# Minibinder mutants against a 4Fe-4S dicluster domain-containing protein

The target was a 4Fe-4S dicluster domain-containing protein from Ellagibacter isourolithinifaciens.

Target sequence: MTGKAMLLDYQWCTGCHSCEVACQMEHGYKDGRSGVVVSTIGPWDLDDGMWQYDNVVNFTNLCDFCAGRAALGKGPSCVQHCQANALKFGDPLELAVEAASGHKKLLIVP

Starting minibinder: GKEYYYHIKFIKEVFKKIEKLSKGKSILLSIPEGSKYSEERKKLARKIVKKAIEEKKKEAKKNGKKGRIYIILNPYKYN

Predicted complex (target, then binder):
């Protein structure tokens, strides 16, 4: 998906794995394989009563960012099925601006 | 400070997960908290992402390597 990027707002990611299931159903992946994987960062103590505990979304080599759906005018299945609305797919420069204007954002350039 | 240390620790753990799952290229970026003007932060973000895309295209053309770029653009007290 040349010319696109994925933005993760991991402040909102609950770690529910719905994106993984959506990816598997869309592409017919078997045996636990997926183009998208939820990873947990932490937990660990930050020394002032705060904790690092976040879920981030990573993309494996199986992910083609739903090129077949894009041909039909649709966005990625993982984006459509994220109930927390933590994922956005679009123009890399517009998403870079959004990432710079908030907290806990990760930009992935395919 | 302690915030910078935990920010680096967070980034290292994210890189571990990325390397385990794919052969993506990760770029550490932190826009300084002291930036007074959001328009300058936006310009810097565009510039960095544009440069990263250009470098990715150049590297792919030269070496045939394909990969993803993971970019963390914002400093955060504990990121």
């Amino acid at each position: 998906m040349t010319g696109k990027a994925m933005l993760l707002d991991y402040q909102w990611c609950t770690g529910c794995h719905s994106c993984e299931v959506a990816c598997q159903m869309e592409h017919g992946y078997k045996d636990g394989r997926s183009g998208v994987v939820v990873s947990t960062i932490g937990p660990w103590d930050l020394d002032d009563g705060m904790w690092q505990y976040d879920n981030v979304v990573n993309f494996t080599n199986l992910c083609d960012f739903c090129a077949g759906r894009a041909a039909l005018g649709k966005g990625p299945s993982c984006v459509q099925h994220c109930q927390a609305n933590a994922l956005k797919f679009g123009d890399p420069l517009e998403l870079a601006v959004e990432a710079a204007s908030g907290h806990k954002k990760l930009l992935i350039v395919p | 400070g302690k915030e910078y240390y935990y920010h680096i620790k967070f980034i290292k753990e994210v890189f571990k997960k990325i390397e385990k799952l794919s052969k993506g290229k990760s770029i550490l970026l932190s826009i300084p908290e002291g930036s007074k003007y959001s328009e300058e932060r936006k310009k810097l973000a565009r510039k960095i992402v544009k440069k990263a895309i250009e470098e990715k295209k150049k590297e792919a053309k030269k070496n045939g390597k394909k990969g993803r770029i993971y970019i963390i653009l914002n400093p955060y007290k504990y990121n």

All structures and binding changes described here were computed, not measured.

## Mutant 1

Under Leu21→Glu, Ser22→Ala and Leu73→Phe, predicted affinity for the target went up. In the binder's third strand, Leu73 had rested on target Ala96 and Ala99. Phe73 covered target Ala99, Ala100 and Leu107 and formed backbone hydrogen bonds with Lys104 and Lys105. Loop residue Glu21 kept only target Val37, giving up Asn58 and Thr60, while position 22 remained peripheral. Better strand pairing and aromatic packing plausibly explained the gain, although no replacement was tested alone. This mutant became the current lead.

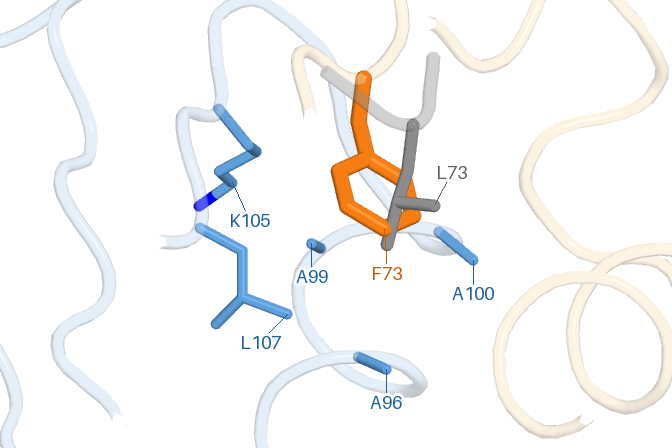
Leu73→Phe, with the old side chain gray, the new one orange, and target Ala96, Ala99, Ala100, Lys105 and Leu107 blue. These views use one predicted model apiece and draw its polar contacts as dashes; a bond that most other predictions lack is treated as absent in the text.

## Mutant 2

The effect of Glu21→Ala, Lys56→Leu and Tyr70→Glu was to weaken predicted binding greatly, and no reliable complex emerged. In the current lead, which was retained, binder Tyr70 lay against target Asn58, Leu106 and Ile108, and Lys56 hydrogen-bonded to the backbone of target Pro110. Placing a carboxylate on that largely nonpolar patch may have been costly, and leucine could not supply the lysine's bond.

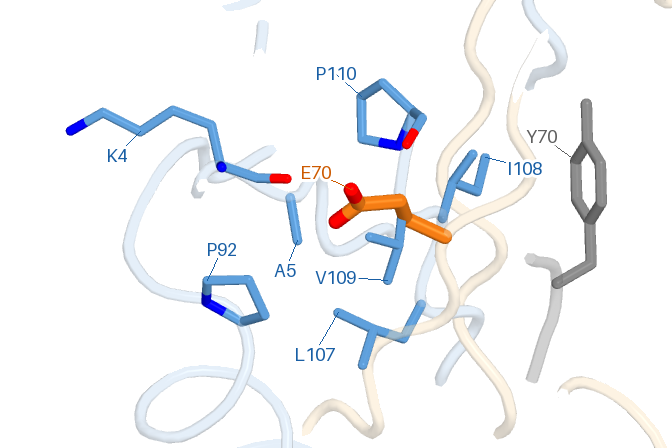
Tyr70→Glu, overlaid on the earlier pose, with target Leu107, Ile108, Val109 and Pro110.

## Mutant 3

With Glu13→Met, Glu21→Phe and Arg41→Tyr, the modelled association seemed to hold, and the current lead was unchanged. Phe21 added target Thr60 to its Val37 contact. Met13, in the first helix, kept target Trp44 but left Ile41. Tyr41, in the second helix, still touched target Ala100 without the arginine's hydrogen bond to its backbone. These small gains and losses may have cancelled.

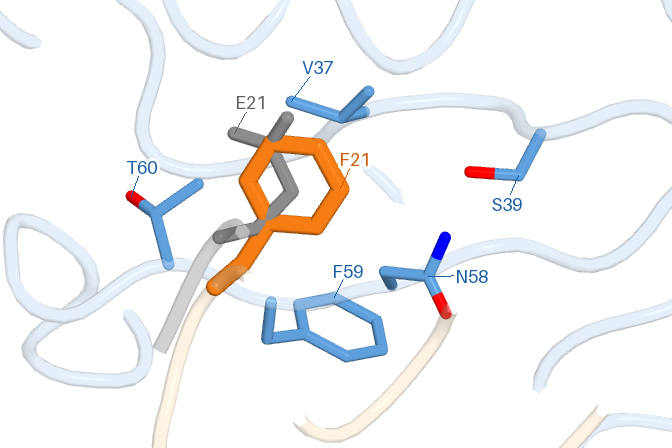
Glu21→Phe with target Val37, Asn58 and Thr60.

## Mutant 4

The Val14→Arg, Ile18→Tyr and Arg68→Tyr mutant was predicted to be a much weaker binder than the current lead and was not kept. Binder Arg68 had donated hydrogen bonds to the backbone of target Phe59, Thr60 and Cys63, a task suited to a guanidinium group. Tyrosine kept only the Thr60 bond and lost contact with target Phe65. In the first helix, position 14 moved from target Ile41 to Ser39 and position 18 from Asn58 to Val37, suggesting that the larger side chains also fitted poorly.

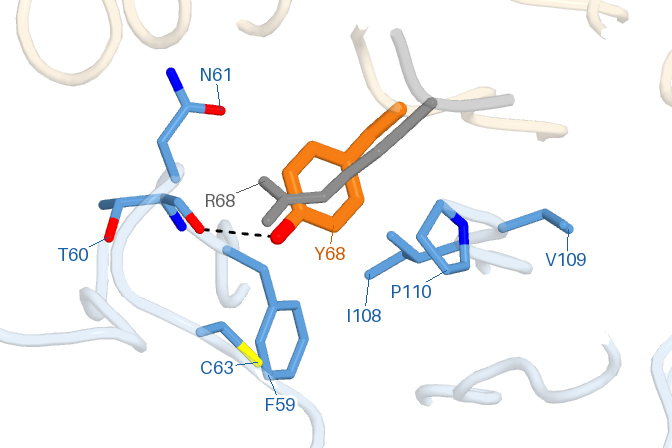
Arg68→Tyr with target Phe59, Thr60, Cys63, Ile108 and Pro110.

## Mutant 5

The Lys9→Ala, Lys36→Leu, Ile53→Ala and Ile69→Arg mutant was dropped, as it was predicted to bind far worse and had no dependable docking position. Binder Ile53 had packed against target Pro92 and Val109, and Ile69 had both touched Val109 and paired with its backbone. Shrinking one isoleucine and charging the other probably disrupted this hydrophobic cluster. Alanine also removed the long side chain that Lys9 had laid on target Trp44; Lys36 had been marginal.

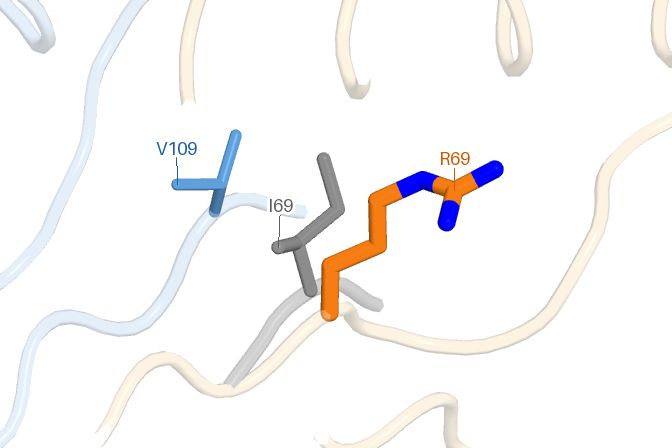
Ile69→Arg beside target Val109.

## Mutant 6

Under Lys9→Ile, Arg41→Gln, Val49→Tyr and Ile71→Val, predicted affinity fell steeply, leaving no trustworthy model of the complex. In the current lead, which stayed in place, binder Val49 sat among target Pro92, Leu93, Ala96 and Leu107, while Ile71 packed on Leu107 and paired with its backbone. Tyrosine may have overfilled this site while valine loosened the neighboring strand. The target Trp44 and Ala100 contacts of the other two positions were also at stake.

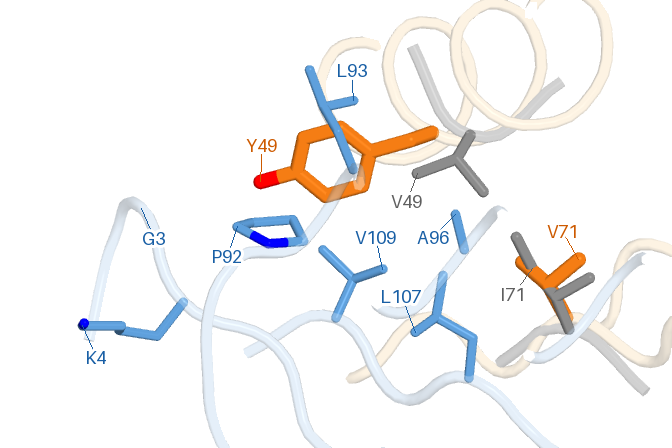
Val49→Tyr and Ile71→Val with target Pro92, Leu93, Ala96 and Leu107.

## Mutant 7

Ala45→Ser, Ile53→Leu, Arg68→Glu and Phe73→Val together weakened computed binding severely. The binder could not be placed with confidence, and the mutant was set aside. Glutamate at position 68 would face target backbone carbonyls with no hydrogen to donate, and Val73 would cover less of target Ala99, Ala100 and Leu107 than phenylalanine had. The milder replacements, facing target Ala96, Pro92 and Val109, may also have contributed.

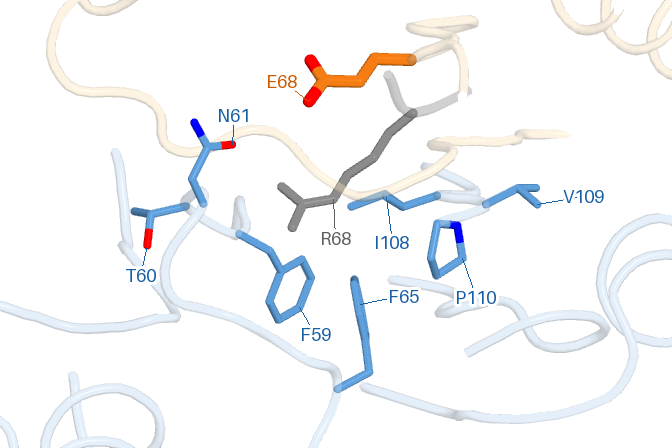
Arg68→Glu, overlaid on the earlier pose, with target Phe59, Thr60, Phe65 and Pro110.

## Mutant 8

With Lys36→Met, Ile69→His and Ile72→Ser, the predicted association deteriorated markedly, so the current lead stood. None of the new residues touched the target consistently. Positions 36 and 72 had contributed little direct contact, but Ile69 had provided packing and backbone pairing with target Val109. Binder Arg68 also lost its bond to target Phe59 and its contact with Phe65. Removing two strand-favoring isoleucines may have unsettled the whole binding strand.

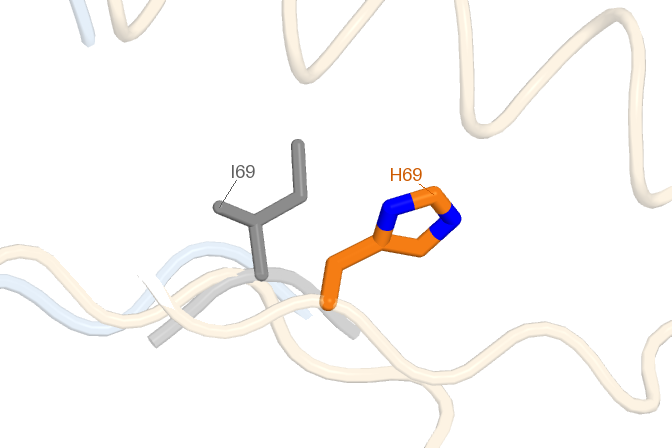
Ile69→His, with the old binder overlaid on the new pose and no target residue near enough to draw.

## Mutant 9

The Lys23→His, Arg46→Met and Tyr76→Leu mutant was essentially no different from the current lead in predicted binding and was not adopted. Loop residue His23 added a hydrogen bond to its contact with target Asn61. Met46 reached target Leu93 as well as Val97, a nonpolar surface suited to methionine, while Leu76 only grazed the target. Possibly offsetting these gains, binder Ile53 and Ile69 stopped packing on target Val109, and Lys56 lost its bond to target Pro110.

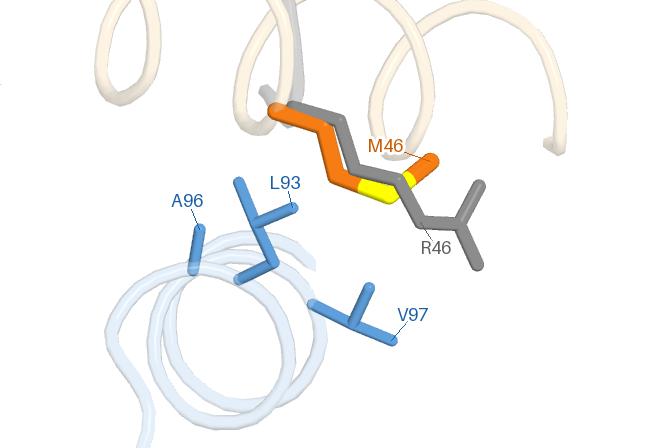
Arg46→Met with target Leu93, Ala96 and Val97.

## Mutant 10

The Lys42→Arg, Lys56→Leu and Arg68→Ala mutant was discarded, its expected binding being far poorer. Arg42 preserved the contact with target Val97. Leu56 lost the bond to target Pro110, and Ala68 lost the entire network with target Phe59, Thr60, Cys63 and Phe65. Because mutant 9 had shed the Pro110 bond without a net penalty, removal of Arg68 was the likelier cause.

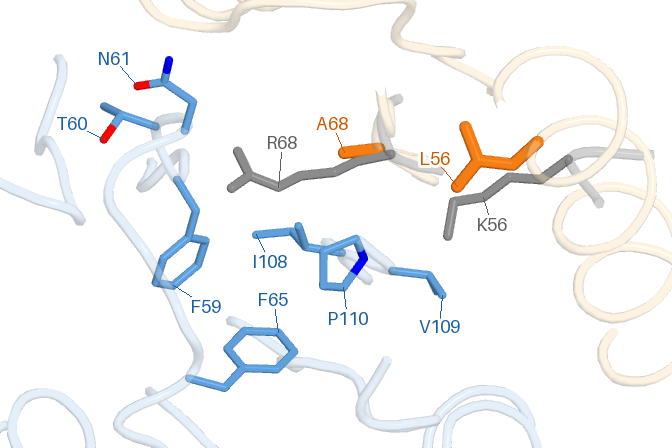
Arg68→Ala and Lys56→Leu with target Phe59, Thr60, Phe65 and Pro110.

## Mutant 11

Under Lys17→Gln, Glu21→Gln, Arg41→Ala and Ile53→Met, modelled affinity went down, and the current lead was kept. Gln17 gained a hydrogen bond to target Ser39 but no longer packed on Ile41. Gln21 left target Val37, Ala41 lost the bond to target Ala100, and Met53 kept target Pro92 but not Val109. The new polar contact apparently did not make up for these scattered losses.

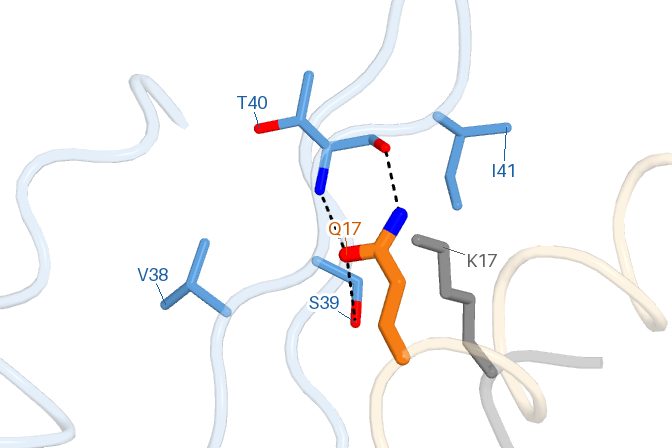
Lys17→Gln with target Ser39, Thr40 and Ile41.

## Mutant 12

Ala45→Ser, Ile69→Asn and Ile71→Val sharply reduced predicted binding and were not carried forward. Ser45 added a hydrogen bond to the backbone of target Ala96. However, positions 69 and 71 lost both their packing and their backbone pairing with target Val109 and Leu107, and binder Arg68 stopped packing on target Phe59 and Phe65. Although main-chain atoms make the pairing bonds, the isoleucine side chains probably held the strand in position to form them.

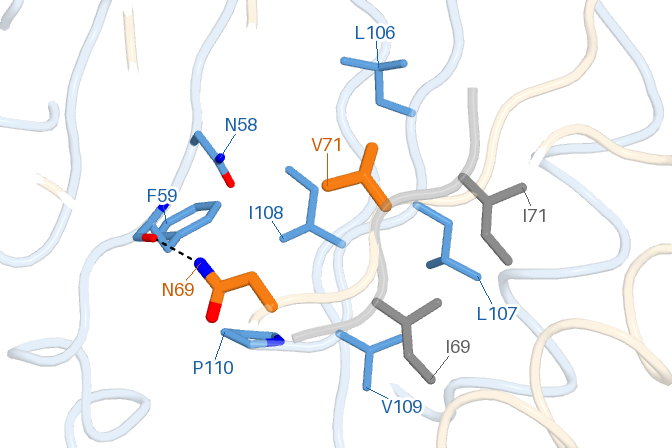
Ile69→Asn and Ile71→Val with target Leu106, Leu107, Ile108 and Val109.

## Mutant 13

With Val14→Met, Arg46→Ile and Pro75→Phe, the computed association improved. Val14 had touched only target Ile41, whereas the longer, flexible methionine also reached Val56 and Leu106. Pro75 had scarcely met the target, but Phe75 lay against target Ala100, Gly102 and His103. Ile46 kept target Val97. The binder also shifted, bringing its Tyr5 onto target His103 and its Tyr6 into a hydrogen bond with target Tyr10. Broader nonpolar packing was a plausible explanation, though inseparable from this movement. The mutant became the current lead.

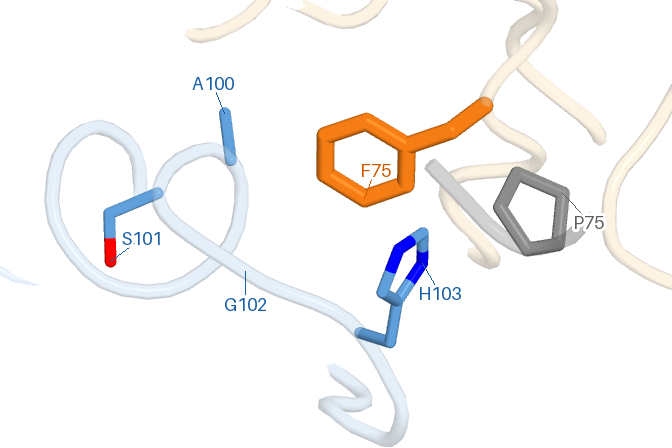
Pro75→Phe, with the old binder overlaid on the new pose, beside target Ala100, Gly102 and His103.

## Mutant 14

The His7→Asp, Lys17→Glu, Tyr70→Phe and Ile72→Leu mutant was predicted to bind more strongly than the current lead and replaced it. Glu17 kept target Ile41 and exchanged the lysine's bond to the Thr40 backbone for hydrogen bonds with Ser39 and Asn58. Binder Ile18 gained packing on target Asn58 and Leu106. Phe70 retained target Ile108 but lost the tyrosine's bonds to Asn58 and Phe59, which suggested that the hydroxyl was dispensable. Asp7 and Leu72 made less contact than their predecessors. A better-seated first helix may have helped, but the contacts explained the gain only partly.

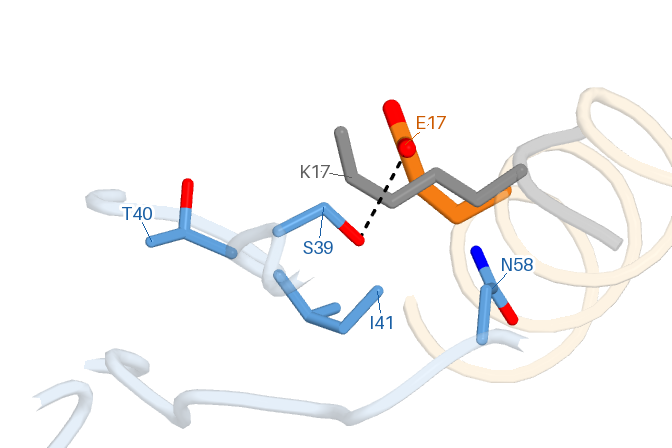
Lys17→Glu with target Ser39, Thr40, Ile41 and Asn58.

## Mutant 15

The Phe10→Gln, Glu13→Lys, Glu17→Asp and Ala52→Leu mutant was rejected, with far weaker predicted binding. Binder Phe10 had packed among target Tyr10, Ile41 and Gln52; glutamine kept only Ile41 of these and added Trp44. Lys13 lost target Trp44, and Asp17 made no stable contact, perhaps being too short to reach the glutamate's partners. Position 52 had hardly been involved. Together, the replacements appeared to loosen the first helix's hold.

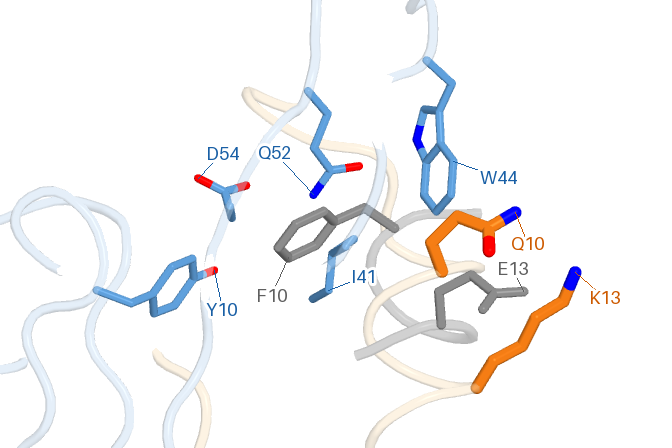
Phe10→Gln and Glu13→Lys with target Tyr10, Ile41, Trp44 and Gln52.

## Mutant 16

Under Tyr5→Asn, Tyr6→Leu, Ile18→Pro and Ile71→Met, predicted affinity dropped greatly and no convincing binding mode remained, so the current lead was retained. Binder Tyr5 had packed on target His103, and Tyr6 had hydrogen-bonded to target Tyr10 and the Lys104 backbone. Proline could have distorted the first helix where Ile18 met target Asn58 and Leu106, and methionine lacked isoleucine's strand-favoring branch opposite target Leu107. Their individual effects could not be separated.

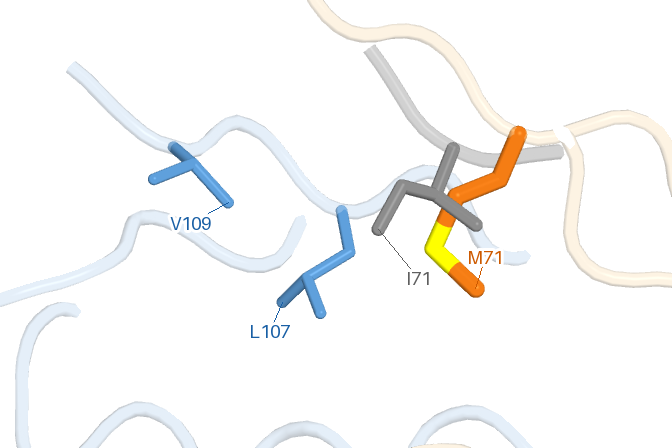
Ile71→Met, overlaid on the earlier pose, with target Leu107 and Val109.

## Mutant 17

Tyr6→Ile, Ala45→Met, Ile69→Tyr and Ile71→Phe weakened modelled binding substantially, gave no credible complex and were not retained. Ile6 had no hydroxyl for hydrogen bonding near target Tyr10 and Lys104. The other replacements added bulk opposite target Ala96, Val109 and Leu107, where the binder's second helix and pairing strand probably had little room.

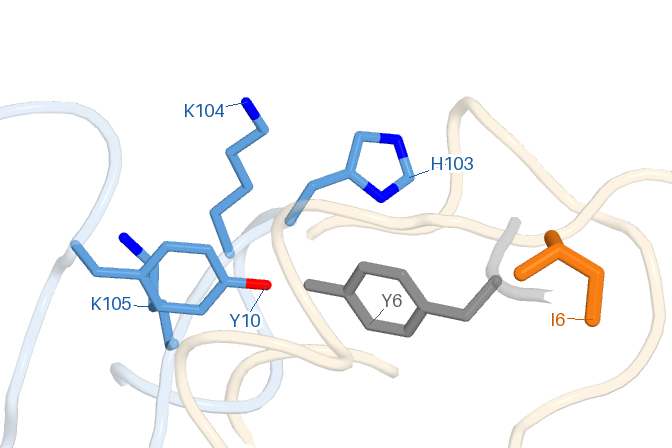
Tyr6→Ile, overlaid on the earlier pose, with target Tyr10, His103 and Lys104.

## Final design and target preferences

The best design was mutant 14, which also carried the replacements of mutants 1 and 13. It was predicted to bind far better than the starting design, with a confidently modelled interface.

Final sequence: GKEYYYDIKFIKEMFKEIEKEAKGKSILLSIPEGSKYSEERKKLAIKIVKKAIEEKKKEAKKNGKKGRIFILFNFYKYN

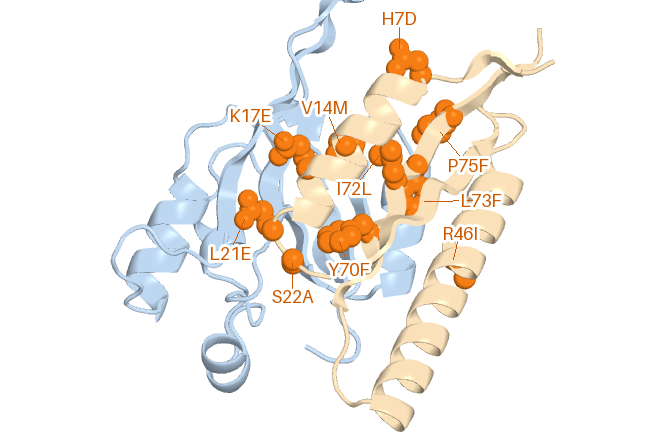
The final complex, with the target pale blue, the binder pale orange and side chains differing from the start as orange spheres.

Because replacements were always combined, preferences at single positions remained inferences. The predictions favored a binder strand paired with target Leu107 and Val109 through Ile71 and Ile69, with Arg68 donating hydrogen bonds to the target's Phe59–Cys63 loop. Every mutant that altered one of these three binder residues fared much worse. Aromatic rings suited binder position 70, against target Ile108, and positions 73 and 75, over the target's Ala99–His103 stretch.

On the binder's first helix, the predictions favored hydrophobic Phe10, Met14 and Ile18 across target Tyr10, Ile41, Val56 and Leu106, with Glu17 long enough to hydrogen-bond to target Ser39. In the preceding loop, Tyr6 supplied bonds to target Tyr10 and Lys104. On the second helix, compact nonpolar Ala45, Val49 and Ile53 suited target Ala96 and Pro92.

The predictions disfavored polar or aromatic substitutes for the pairing isoleucines, acidic residues at binder positions 68 and 70, bulk at 45 and 49, proline within the first helix, and isolated hydrogen bonds gained at the expense of hydrophobic packing.